# Mutating a minibinder against the Prs ADP-ribosylating toxin

The target is the Prs ADP-ribosylating toxin from Sphingobium sp.

Target sequence: MTTSFWRIATDARTYEADDLSGAGAKITGGRWNEVGVAIVYAASSRALACLETVVHLNSGGLPLNRYLVEIEVPDEVLASAEVATPGNLPVGWDAEPAGRVSISFGSQWAQSQRTALLLVPSVIVPEETNLLINPAHPDAKGIKARKVRKWLYDPRMIRKA

Starting minibinder: GYRRRYPNGSYIDAYIELIADPDPDLKLYVFHVRLFDADGKVFGADYYLDGYYSVDIFAPSEDEAVEIGFEIAEERLAELLAEQ

Every structure and outcome described here is a computed prediction, not a measurement.

## Trial 1: Y48D/E64D/E79L

The triple mutation Y48D/E64D/E79L greatly underperforms the starting design in silico, so the start remains the running best. In the binder's first helix, Glu64 and Glu79 originally form salt bridges with target Arg13 and Lys150, respectively, while loop residue Tyr48 only grazes target Ile158.

Aspartate has a shorter reach than glutamate and leucine has no charge, so both bridges may suffer. However, the mutant cannot be placed reliably on the target, and no single mutation can be blamed.

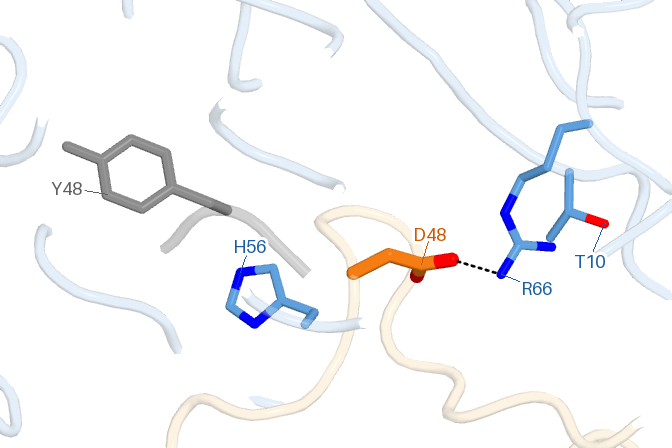
Y48D near target Thr10, His56 and Arg66, with the old binder laid onto the new pose, the old side chain gray, the new one orange and target residues blue. These views use one predicted model apiece and draw its polar contacts as dashes; the text follows the consensus of the predictions, so the two can differ.

## Trial 2: I72F

I72F underperforms the running best in silico and is dropped. Binder Ile72, in the first helix, rests against target Leu64 and Asn65. Phenylalanine keeps the Asn65 contact but trades Leu64 for target Asp11 and Ala12, and the salt bridge from binder Glu75 to target Lys150 disappears.

Binder Tyr48 gains hydrogen bonds to the target backbone, apparently without making up the difference. A branched aliphatic side chain probably fits beside the target's leucine better than a broad, rigid ring.

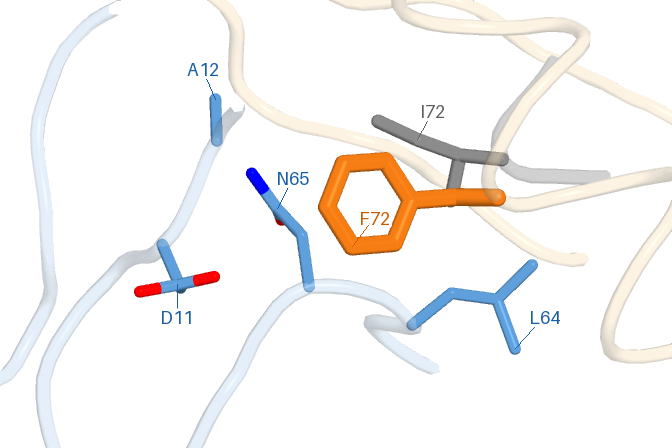
I72F beside target Asp11, Ala12, Leu64 and Asn65.

## Trial 3: Y47R

With Y47R, the design slightly outperforms the running best in silico, and the mutation is carried forward. Neither tyrosine nor arginine at this binder loop position touches the target consistently, so direct contacts do not explain the small gain.

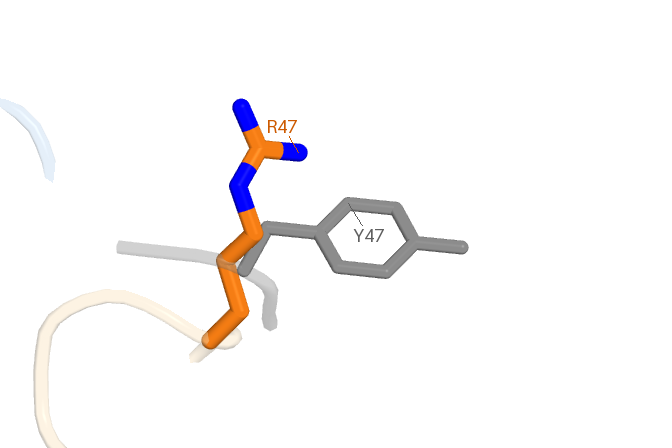
Y47R, with no target residue close enough to draw.

## Trial 4: L49H

L49H performs on a par with the running best in silico and is not kept. Binder loop residue Leu49 nestles among target Gly61, Leu62, Pro155 and Ile158. Histidine retains Leu62 and Pro155 and adds a hydrogen bond to the backbone of that leucine.

Elsewhere, the backbone of binder Arg47 gains a hydrogen bond to target Lys160, while binder Ser54 loses one to target Gly61. The gains and losses may roughly cancel.

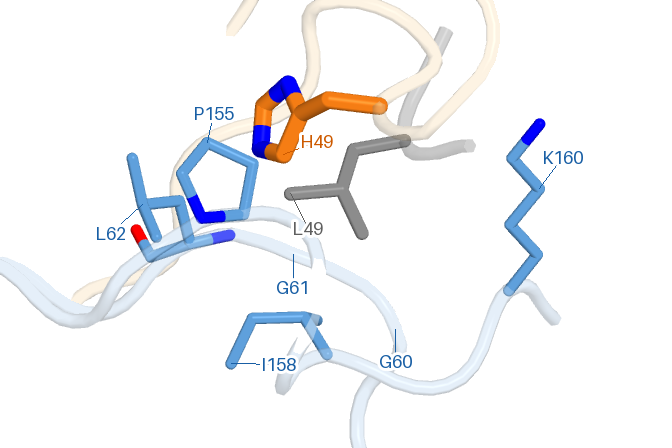
L49H among target Gly61, Leu62, Pro155 and Ile158.

## Trial 5: L49D/I72L/E75D

In silico, L49D/I72L/E75D underperforms the running best, which still carries only Y47R. In the binder loop, Asp49 gives up leucine's largely hydrophobic partners and meets target Gly60 and Ala161 instead. In the binder helix, Leu72 keeps target Asn65 but loses Leu64, and the shorter Asp75 no longer bridges to target Lys150.

Any of these losses could matter. As in trial 2, a setback accompanies the loss of both helix contacts, but neither trial separates their effects.

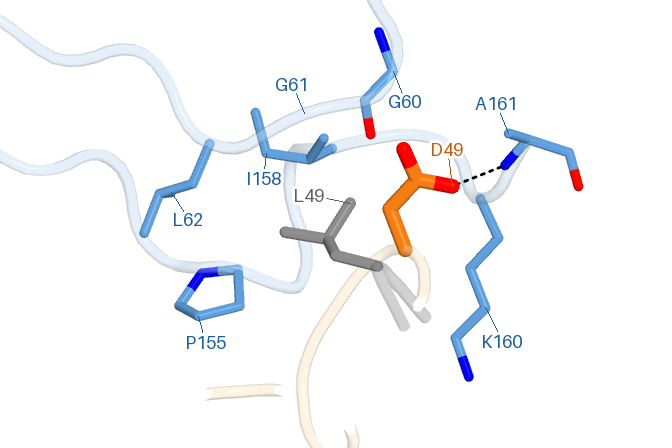
L49D with target Gly60, Leu62, Pro155, Ile158 and Ala161.

## Trial 6: S54A

S54A roughly matches the running best in silico, and serine stays. Binder Ser54, in the fourth strand, forms backbone-to-backbone hydrogen bonds with target Leu62 and Leu64, and its side chain bonds to target Ser59 and Gly61.

Alanine lacks the hydroxyl but preserves the backbone pairing and the packing against Gly61. The hydroxyl therefore seems dispensable: a hydrogen bond at an interface often just replaces one made with water.

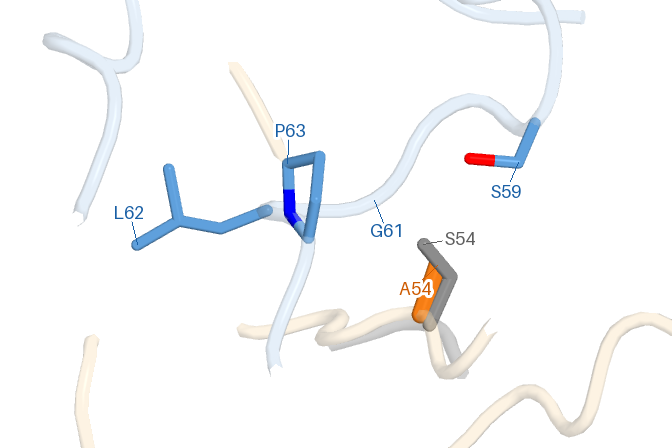
S54A alongside target Ser59, Gly61, Leu62 and Pro63.

## Trial 7: E75W

The E75W mutant comes out about level with the running best in silico and is set aside. Binder Glu75 pairs its charge with target Lys150, whereas tryptophan lies against the same residue. Lysine has a hydrocarbon stem as well as a charged tip, so either kind of partner can suit it. This packing, with new contacts from binder Leu26 and Pro60 to target Arg13, may offset the lost bridge.

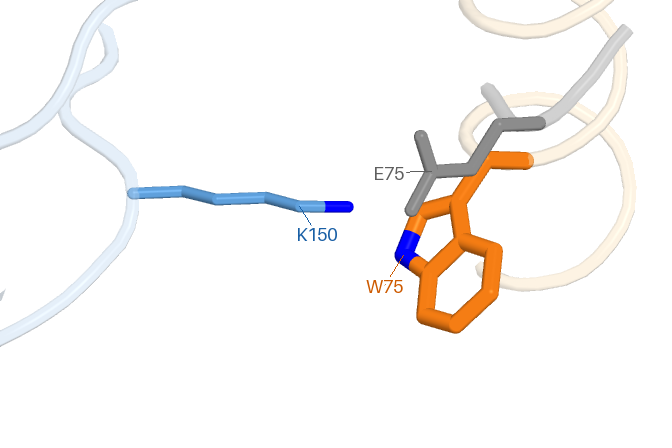
E75W next to target Lys150.

## Trial 8: Y48E/L49H/D56E

Together, Y48E/L49H/D56E outperform the running best in silico, and all three join Y47R. In the binder loop, Tyr48 by now touches target Arg156, and Glu48 contacts both that residue and Pro155. Binder His49 keeps target Leu62 and Pro155 but releases Gly61 and Ile158, while binder Arg47 now reaches Pro155. On the binder's fourth strand, Glu56 preserves aspartate's salt bridge with target Arg66.

An acid near Arg156 may be electrostatically favorable, and the longer acid at position 56 may reach its partner more comfortably. L49H alone was neutral, which points to the other mutations or to the combination, without isolating a cause.

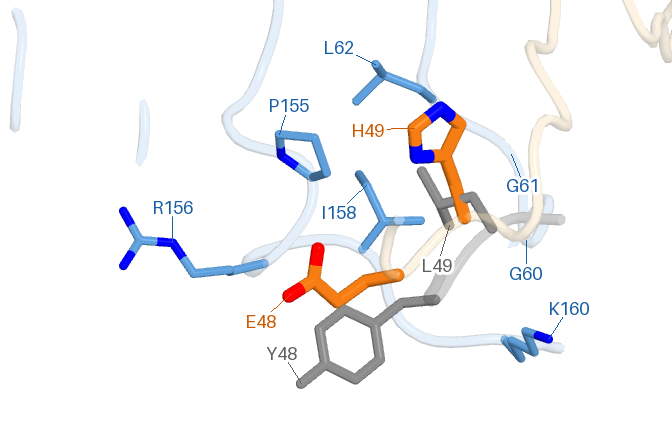
L49H and Y48E near target Leu62, Pro155, Arg156 and Ile158.

## Trial 9: E71D

E71D makes no appreciable difference in silico and is not carried forward. Neither acid at this binder helix position holds a steady contact with the target in this comparison. Among other small shifts, the bridge from binder Glu56 to target Arg66 disappears, a reminder that one modelled contact can vanish without changing the outcome.

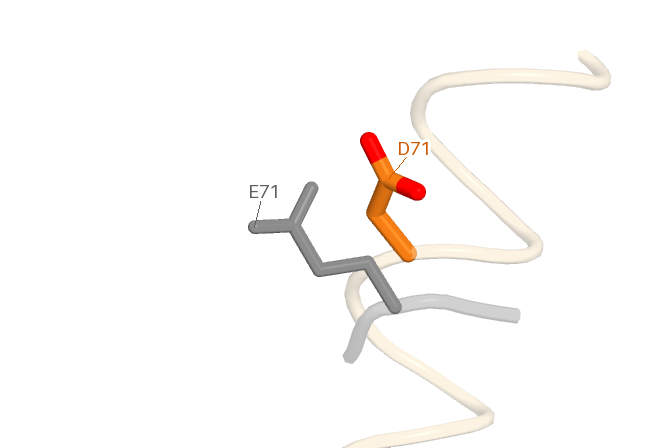
E71D, with no target residue near enough to show.

## Trial 10: P22S

P22S outperforms the running best in silico and is added to it. Binder loop residue Pro22 makes no lasting target contact, but serine hydrogen-bonds to the backbone of Ile27, in a target helix. Its neighbors engage too: binder Asp23 settles against Ile27, and binder Leu26 against target Tyr15.

Replacing proline frees the backbone and supplies hydrogen-bond donors, which plausibly lets the loop fit this surface. The gain comes even though binder Glu79 loses its bridge to target Lys150.

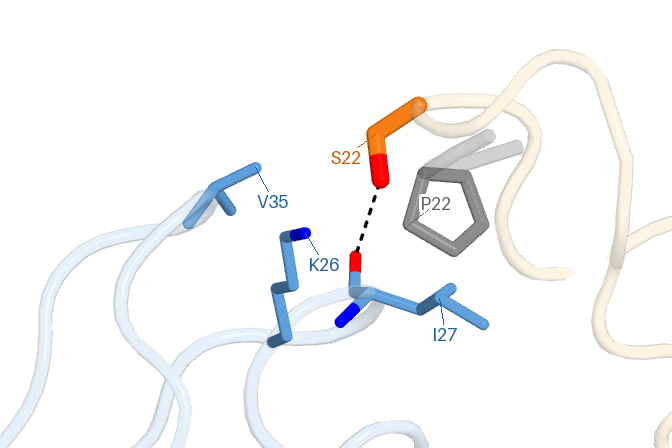
P22S near target Lys26, Ile27 and Val35, with the old binder laid onto the new pose.

## Trial 11: F58H

The F58H mutant underperforms the running best in silico and is discarded. Binder Phe58, on the fourth strand, fits its ring among target Tyr15, Gly24, Ile27 and Thr28, while its backbone bonds to target Thr14. Histidine merely brushes target Arg13.

The binder also shifts on the target, losing the loop contacts gained with P22S. The smaller, more polar ring probably fills this site poorly, suggesting that phenylalanine helps anchor the whole region.

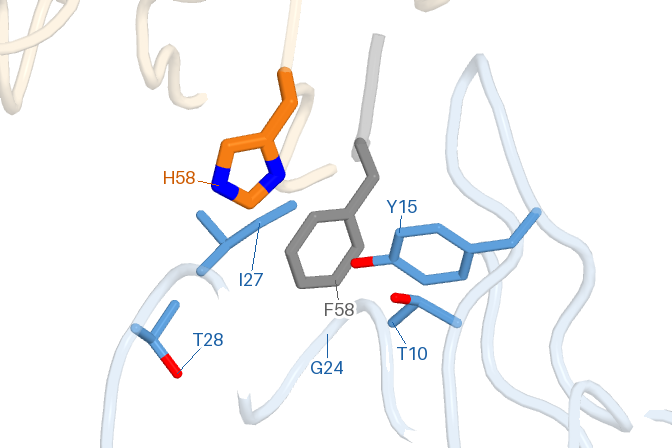
F58H among target Tyr15, Gly24, Ile27 and Thr28.

## Trial 12: I68W

I68W neither outperforms nor underperforms the running best in silico, so isoleucine remains. From the binder's first helix, Ile68 lies across target Ala12, Arg13 and Thr14, whereas tryptophan touches only Arg13. Binder Phe58 loses its backbone bond to Thr14, while binder Glu79 regains its bridge to target Lys150. The extra bulk seems tolerated but brings no broader contact.

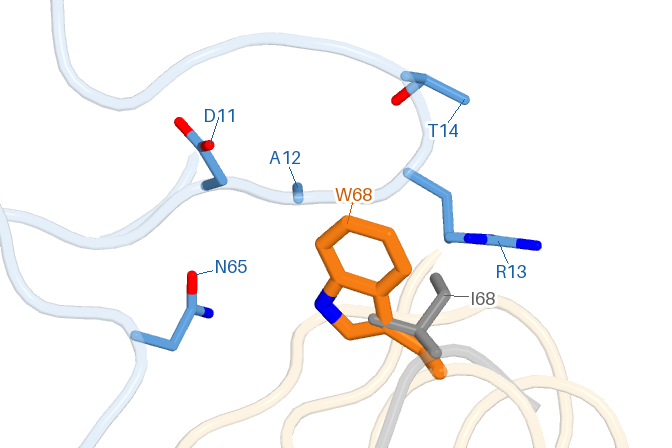
I68W beside target Ala12, Arg13 and Thr14.

## Trial 13: P60H

In silico, P60H is about even with the running best and is not adopted. Proline and histidine at this binder loop position both lean on target Thr14. Some packing is lost, including that of binder Phe58 on target Thr28, while binder Glu48 meets target Lys160 and binder Glu79 bridges to target Lys150. These exchanges appear to balance.

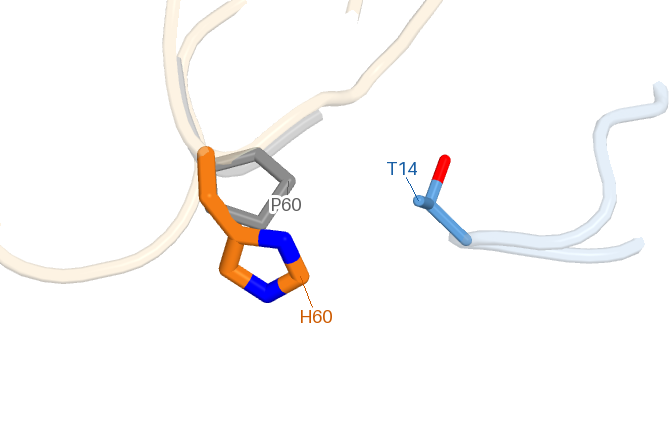
P60H next to target Thr14.

## Trial 14: P60N

P60N also performs much like the running best in silico, and proline stays. Binder Asn60 has no persistent contact with target Thr14, and target Lys150 swaps its binder partner from Glu75 to Glu79. Since histidine keeps the Thr14 contact and asparagine loses it with the same outcome, that contact probably contributes little.

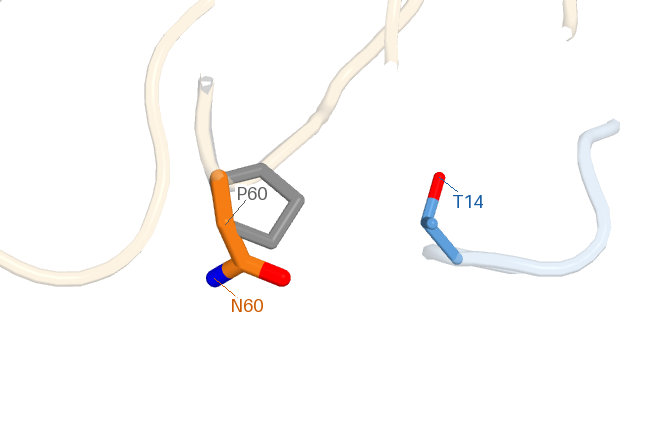
P60N with target Thr14.

## Trial 15: R76M

R76M underperforms in silico, leaving the running best unchanged. Binder Arg76, in the first helix, lies against target Leu64, and methionine does too, so this contact alone does not explain the result.

Elsewhere, binder Glu75 loses its bridge to target Lys150, and binder Arg47 and His49 lose their current packing on target Pro155 and Ile158, respectively, although other contacts form. Arginine's charge or length may help organize its surroundings.

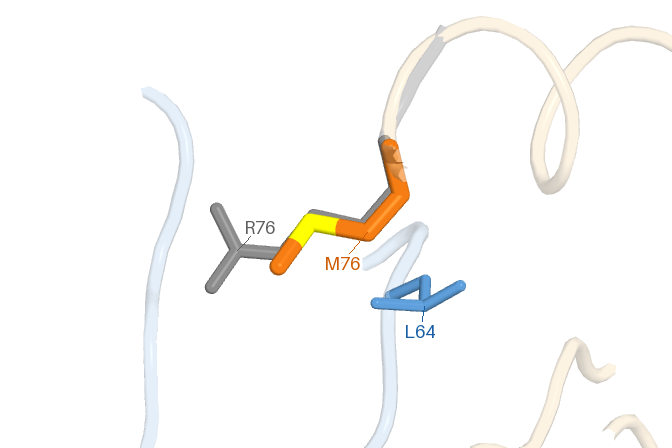
R76M beside target Leu64.

## Trial 16: L26F/S54H/V55Y

L26F/S54H/V55Y underperforms the running best in silico by a wide margin and is rejected. Beforehand, binder loop residue Leu26 touches target Tyr15 and Ile27. On the binder's fourth strand, Ser54 pairs with the backbone of target Leu62 and Leu64, and Val55 sits against target Leu64 and Asn65.

All three replacements add bulky rings, which might crowd these closely fitted regions. No dependable pose emerges for the mutant, however, so neither the mechanism nor the responsible mutation can be identified.

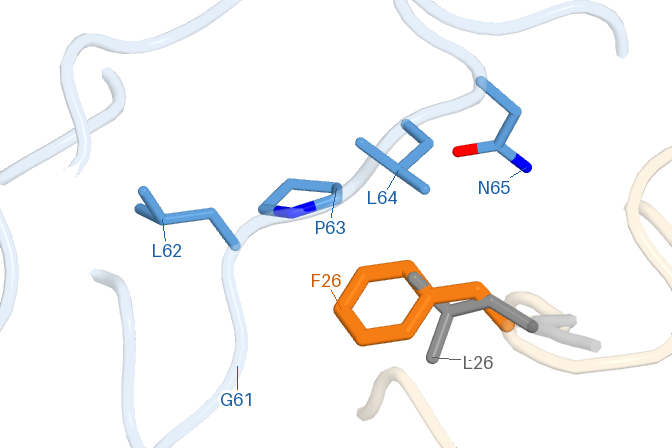
L26F near target Gly61, Leu62, Pro63, Leu64 and Asn65, with the old binder laid onto the new pose.

## The final design: P22S/Y47R/Y48E/L49H/D56E

The overall best is the design from trial 10, which far outperforms the start in silico and has a confidently predicted interface.

Final minibinder: GYRRRYPNGSYIDAYIELIADSDPDLKLYVFHVRLFDADGKVFGADREHDGYYSVEIFAPSEDEAVEIGFEIAEERLAELLAEQ

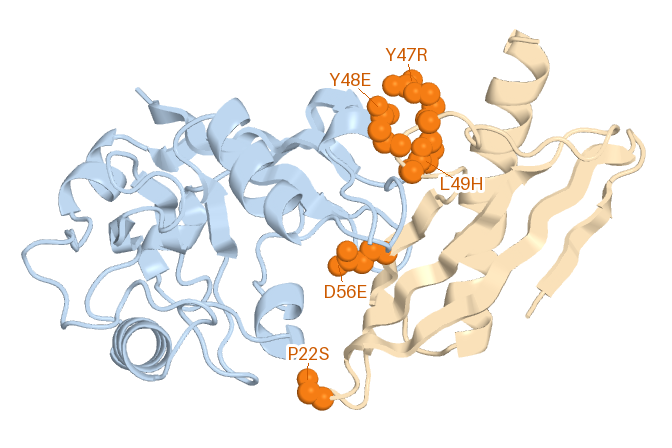
The whole final complex, with the target pale blue, the binder pale orange and the side chains that differ from the start as orange spheres.

## What this target wants from a binder

The predictions favor a binder whose backbone pairs with the target loop at Leu62 and Leu64, here through binder Tyr52 and Ser54. A small side chain, serine or alanine, serves at position 54. Binder Tyr53, Val55, Ile72 and Arg76 pack around target Leu64, with isoleucine preferred to phenylalanine at 72 and arginine to methionine at 76.

At target Tyr15 and Ile27, they favor a hydrophobic ring at binder position 58, supported by Leu26 and a hydrogen-bonding serine at 22. Acidic binder residues complement the target's basic ones: Glu48 lies by Arg156, Glu56 pairs with Arg66, Glu75 with Lys150 and, in the final model, Glu71 with Arg13. Support for Glu48 and Glu56 comes only as a package with His49.

Binder positions 49, 60, 68, 71 and 75 tolerate the single mutations tried, without predicted gain. The predictions argue against histidine at 58, against combinations that shorten or remove the helix's bridging acids while putting aspartate at 48 or 49, and against adding rings at 26, 54 and 55 together.